We begin with a nanobody that rests all three CDR loops against a mostly helical patch of ybaQ, a putative HTH-type transcriptional regulator from Gammaproteobacteria.

Here is the target: MTRIRTRKPAHPGVVFKADVLDPLGLSVTAAAKAMGVSRKHLSLFVNGHASCSKDLALRIAKASGTSVASWLTMQSRYDVWEAEHSDNSRFASVQSLVEVAHV

And here is the starting binder: QVQLQESGGGLVQAGDSLRLSCTTSGSRVLILRFGWFRQAPGEEREFGASIRASGSTNYADSVKGRFTISRDNAKNTVYLQMNSLKAEDTAVYYCAAANDFGGDRPSEYDYWGQGTQVTVSS

Here is the predicted structure of the unmutated complex.
């Protein structure tokens, strides 16, 4: 019986909406225009359906006065959790390099 | 160049309440995180409470349930409501600010006020 649970880290897009857009009263449309990104892409991002790329992190950092590292680290933590808690059956054919080397 | 100024400190009796305010100047950017810290004579600066622009809060165990941090994003102002004050709450209280998602150690805040004295007599 497991006594420890790992909480899913926040998606950087959800944080961007909650900590930047909402406090400033900015719509996704207005923010996308100001940041030079498509509204569709930014909408996917804030809803947790698109990743924070290096390009997007740079735009957010400039637009909000925050660090690039904060956004990329948040994305990395989210990706690690997803990798550890997702169905990875599509990688079932990946061979152990240790086993390959023993032949 | 963000400048922070605390106000609302003073002398009160144990069991009283006190409300601290911290105003910002010199910044046109929304402050992502505010924190309140305190320092008693001969002690290190101690975390009390923090609040993000979203309203999400964190509290030290020693003040949880007695202190409430809040903010007014339009004014870039942060408040600390201190209830049920005890003699051990006597300290200089510092407002701090950061524009990142760091933790709540003093080294993770970029801007600091000069402090306001809170003295709780029994």
């Amino acid at each position: 019986m497991t006594r420890i649970r790992t909480r899913k880290p926040a998606h950087p897009g959800v944080v961007f909406k909650a900590d930047v857009l909402d406090p400033l009263g900015l719509s996704v449309t207005a923010a996308a225009k100001a940041m030079g990104v498509s509204r569709k892409h930014l909408s996917l991002f804030v809803n947790g359906h698109a990743s924070c790329s290096k390009d997007l992190a740079l735009r957010i950092a400039k637009a909000s006065g925050t660090s690039v590292a904060s956004w990329l680290t948040m994305q990395s933590r989210y990706d690690v959790w997803e990798a550890e808690h997702s169905d990875n059956s599509r990688f079932a054919s990946v061979q152990s390099l240790v086993e390959v080397a023993h032949v | 160049q963000v400048q922070l100024q605390e106000s609302g400190g003073g002398l009160v009796q144990a069991g009283d309440s006190l409300r601290l305010s911290c105003t910002t100047s010199g910044s046109r950017v929304l402050i992502l995180r505010f924190g309140w810290f305190r320092q008693a004579p001969g002690e290190e600066r101690e975390f009390g409470a923090s609040i993000r622009a979203s309203g999400s809060t964190n509290y030290a165990d020693s003040v949880k349930g007695r202190f409430t941090i809040s903010r007014d994003n339009a004014k870039n102002t942060v408040y600390l409501q201190m209830n049920s004050l005890k003699a051990e709450d006597t300290a200089v209280y510092y407002c701090a600010a950061a524009n990142d998602f760091g933790g709540d150690r003093p080294s993770e805040y970029d801007y600091w006020g000069q402090g306001t004295q809170v003295t709780v007599s029994s």

Every structure and binding effect we discuss is computed rather than measured. Numbering runs sequentially along each chain, without an antibody scheme.

In the binder's CDR1, L30 lies against target P23 and L24, and L32 against target D19 and T66. In CDR2, R52, A53 and S54 gather around that same D19. From CDR3, F101 reaches a largely hydrophobic surface. This design is our current lead.

Our first step combines A53D and S54Y. Binder A53 touches target D19 and P23, while S54 touches target A18 and hydrogen-bonds to D19 through both backbone and side chain. Following these mutations, the binder is predicted to bind far less tightly. No reliable pose emerges. An acid beside D19 and a bulky ring could each be responsible.

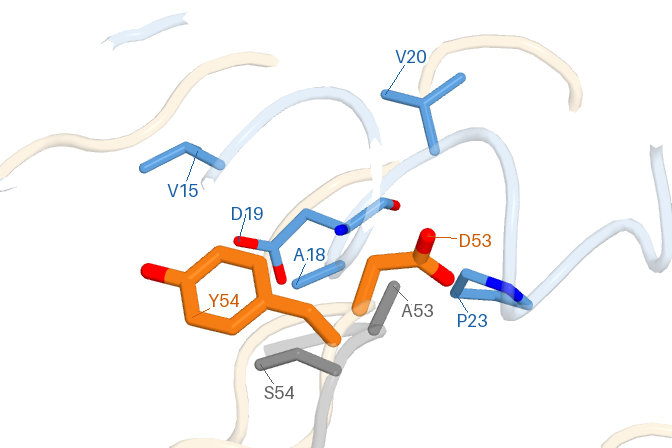
S54Y and A53D are laid onto the earlier pose by target V15, A18, D19, V20 and P23, with old side chains gray, new ones orange and target residues blue. Dashes in these pictures mark polar contacts in a single prediction; the text counts only contacts that most of the models share.

Next, P106A changes a CDR3 proline that has no stable contact with the target. With it, the binder is expected to bind about as tightly. Alanine makes no lasting contact either, so the ring seems dispensable. The current lead stands.

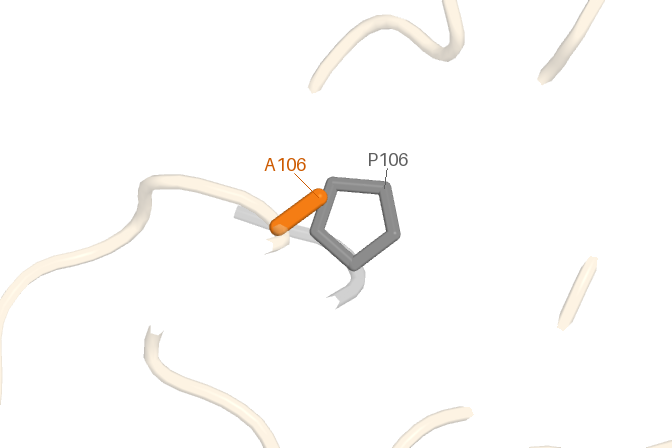
P106A is shown, with no target residue near enough to draw.

Now we pair L30M with R52Y. Binder L30 leans on target P23 and L24, and R52 forms a salt bridge with target D19. This variant's predicted affinity sinks far below the current lead's. It has no dependable pose. We may suspect the missing charge, though the pair cannot separate the two effects.

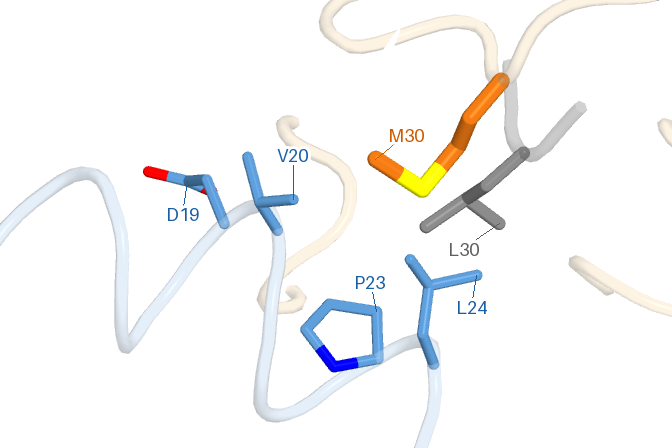
L30M appears beside target D19, V20, P23 and L24.

Then comes R52Y alone, replacing that salt-bridging arginine. Engineered into the current lead, it greatly loosens predicted binding. The pose is again uncertain, plausibly because tyrosine offers target D19 no positive charge. This mutation suffices to explain the previous step, leaving the effect of L30M unknown.

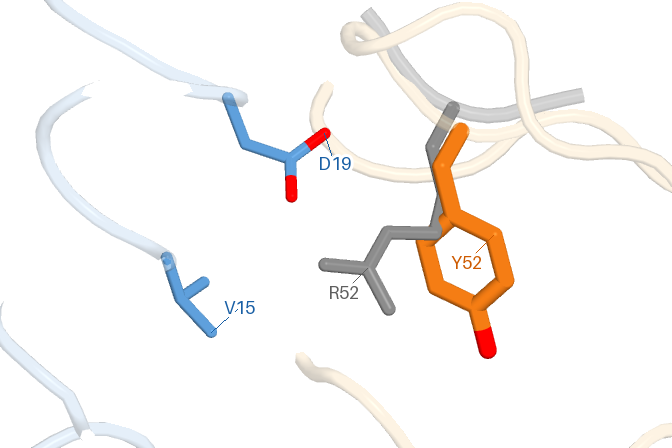
R52Y appears beside target V15 and D19.

The next step joins A53L and F101A. Binder A53 sits against target D19 and P23, and F101 against target V15, D19, W71 and M74. Together, the substitutions sharply reduce computed affinity. We get no clear placement. Leucine may crowd CDR2, or alanine may leave the phenylalanine's space empty.

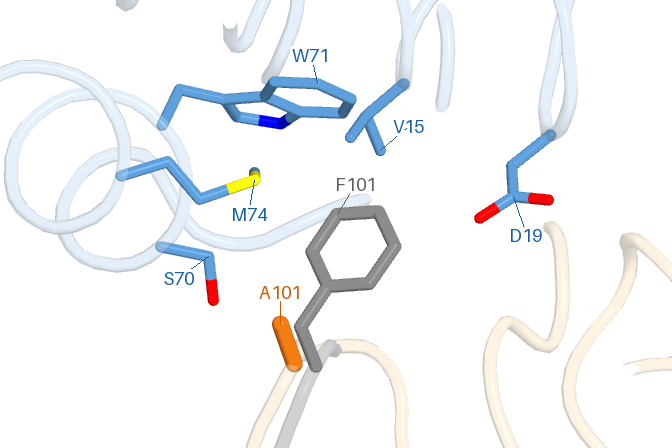
F101A is seen among target V15, D19, S70, W71 and M74.

Consider S54R, which swaps the serine hydrogen-bonded to target D19 for a positive side chain. After this mutation, the binder is predicted to hold the target far less tightly. No convincing pose appears. Opposite charge is apparently not enough: arginine is probably too long to reproduce serine's close hydrogen bond.

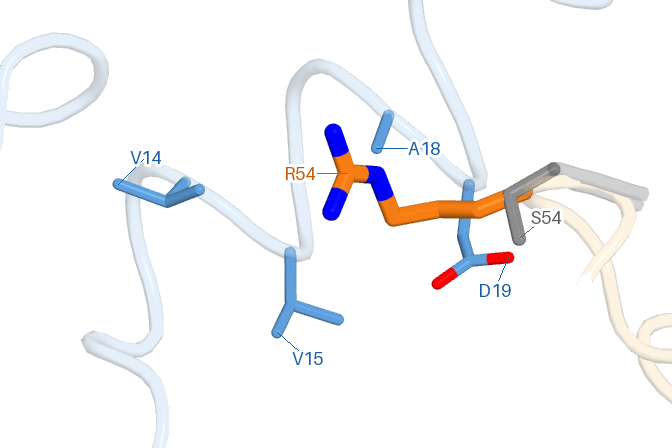
S54R is laid onto the earlier pose near target V14, V15, A18 and D19.

S54V puts a compact, nonpolar residue in the same spot, beside target A18 and D19. With valine, the binder is expected to bind much less tightly. Its placement is unresolved. Since a modest side chain also fares poorly, the position likely depends on serine's hydroxyl, perhaps along with its small size.

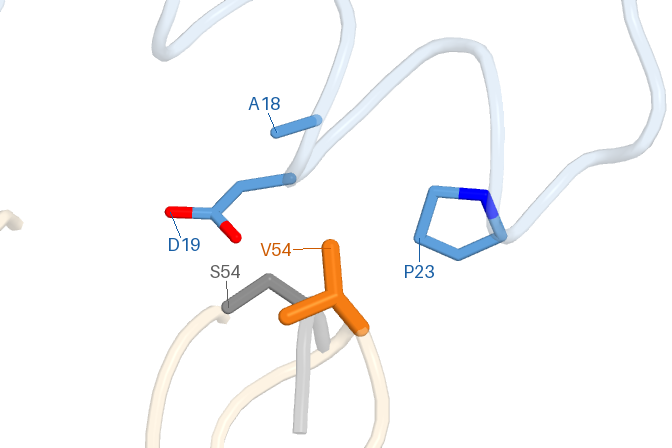
S54V appears beside target A18, D19 and P23.

R52D reverses the charge of the binder arginine that pairs with target D19. The variant's computed affinity falls far below the current lead's. There is no trustworthy pose. Like tyrosine, aspartate cannot make the salt bridge, and it may also repel D19.

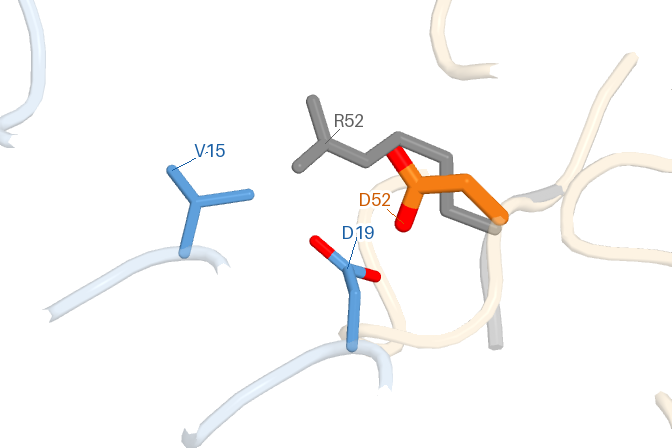
R52D is laid onto the earlier pose near target V15 and D19.

We turn to V29Q with S56V. In CDR1, V29 just grazes target S64, and in CDR2, S56 has no consistent target contact. Built into the current lead, these mutations tighten predicted binding. Q29 brushes target S64 and G65, while V56 still makes no lasting contact. A polar amide may suit that end of the helix, but such light contacts explain little, and neither mutation can take sole credit. We carry both forward.

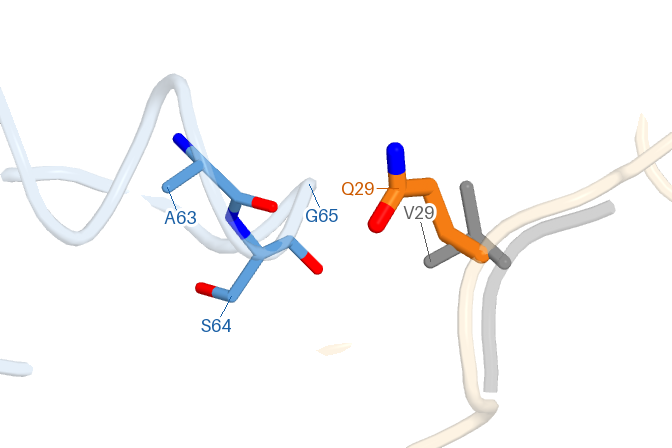
V29Q appears beside target A63, S64 and G65.

Next we combine Q29G and F101Y. Binder Q29 skims target S64 and G65, and F101 nestles against target V15, D19, W71 and M74. These substitutions greatly reduce modelled affinity. No pose is well defined. Glycine might slacken CDR1, or the added hydroxyl might suit the hydrophobic surface poorly.

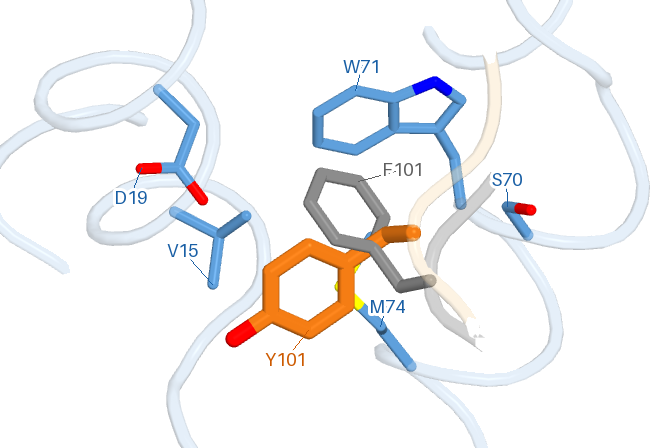
F101Y is seen among target V15, D19, S70, W71 and M74.

L32P replaces the CDR1 leucine that touches target D19 and T66. Following this mutation, the binder is predicted to bind about as tightly as the current lead. Proline keeps only the T66 contact. Elsewhere, binder N99 gains a backbone-to-backbone hydrogen bond with target S67, while F101 loses touch with target M74. The gain and losses may cancel, and we keep leucine.

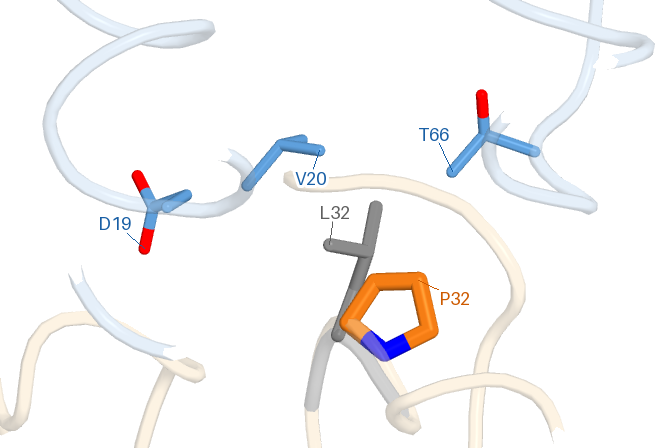
L32P appears beside target D19, V20 and T66.

F101H offers a different aromatic ring to target V15, D19, W71 and M74. With histidine, the binder is expected to bind far less tightly. It cannot be placed reliably. The smaller, more polar ring is probably a poor partner for valine, tryptophan and methionine.

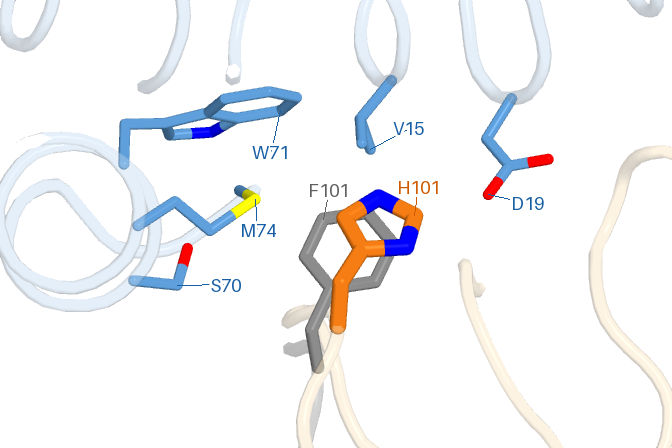
F101H is seen among target V15, D19, S70, W71 and M74.

Now take R105S, at a CDR3 arginine with no persistent target contact. This variant's predicted affinity rises above the current lead's. Serine makes no stable contact either, but binder D100 now rests on target S67 and hydrogen-bonds to its backbone. The effect looks indirect, perhaps through letting CDR3 settle differently. R105S joins the current lead.

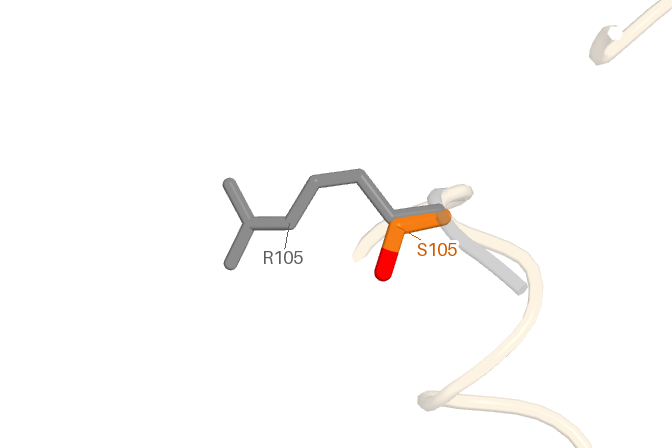
R105S is shown, with no target residue within drawing range.

S54Y and F101V then change both the serine bonded to target D19 and the ring against target V15, D19, W71 and M74. The substitutions steeply reduce computed affinity. No credible pose results. We cannot divide the blame, although other replacements at each position were costly on their own.

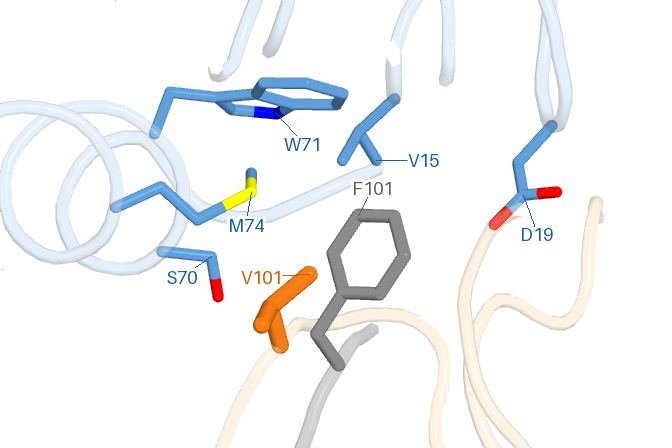
F101V is seen among target V15, D19, S70, W71 and M74.

F101Y by itself adds just a hydroxyl to the ring on that same surface. Introduced into the current lead, it loosens predicted binding severely. The pose is uncertain even with binder Q29 intact. The site probably lacks room for the hydroxyl, or cannot repay the cost of burying it.

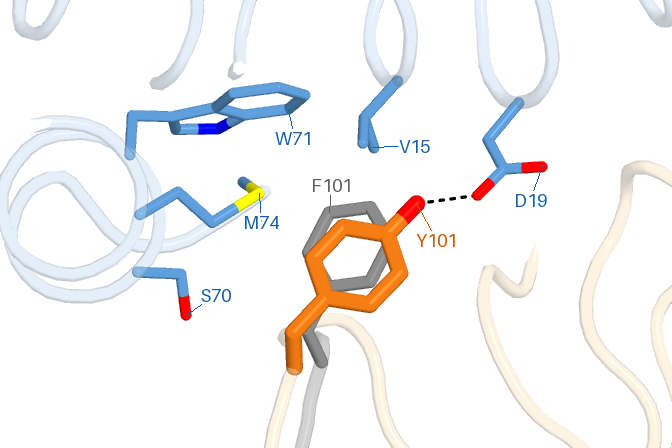
F101Y appears with target V15, D19, S70, W71 and M74.

R33P puts proline in place of a CDR1 arginine that has no regular target contact. Following this mutation, the binder is predicted to bind more tightly. Proline has no stable contact of its own, but binder R28 now hydrogen-bonds to the backbone of target S64 and lies against G65, and binder I31 meets target V20. Meanwhile, L30 loses target P23, and F101 loses target D19. Proline restricts the backbone, so it may favor a better-fitting shape of CDR1. We keep it.

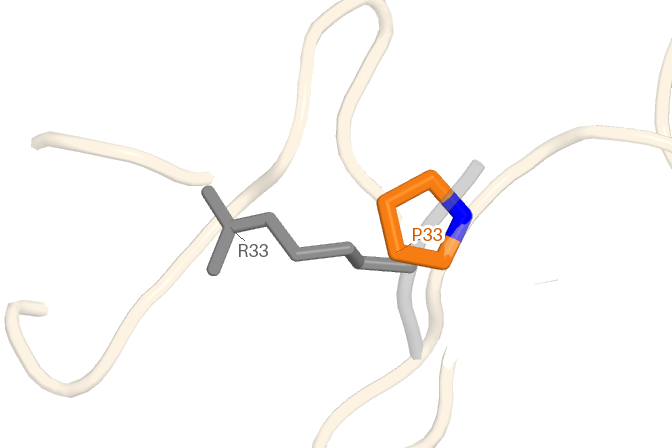
R33P is shown, with no target residue close enough to include.

That gives us the best design of the run, carrying V29Q, R33P, S56V and R105S. It is predicted to bind far more tightly than the start, with a confidently modelled interface.

Here is its sequence: QVQLQESGGGLVQAGDSLRLSCTTSGSRQLILPFGWFRQAPGEEREFGASIRASGVTNYADSVKGRFTISRDNAKNTVYLQMNSLKAEDTAVYYCAAANDFGGDSPSEYDYWGQGTQVTVSS

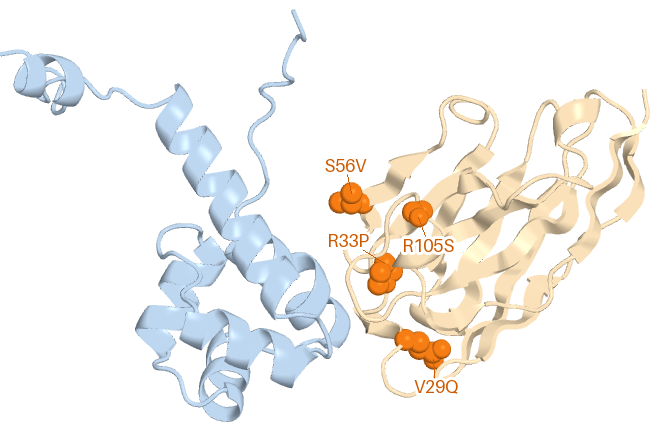
The whole final complex has the target in pale blue, the binder in pale orange and the side chains that differ from the start as orange spheres.

So what does this target want? The predictions favor a binder that meets target D19 with a positive arginine at position 52 and a small, hydrogen-bonding serine at 54. Alanine stays between them, though it was never changed alone. They also favor phenylalanine at 101, a nonpolar ring against target V15, S70, W71 and M74.

Around that core, the binder's hydrophobic L30 and I31 together cover target V20 and L24. Binder R28 hydrogen-bonds to the backbone of target S64 and G65, and binder D100 to target S67 and S70.

The predictions argue against removing or reversing the charge at 52, putting a long or nonpolar residue at 54, or making the ring at 101 more polar. They favor leaving those anchors alone and adjusting nearby loop positions, where proline at 33 and serine at 105 appear to help their neighbors reach the target.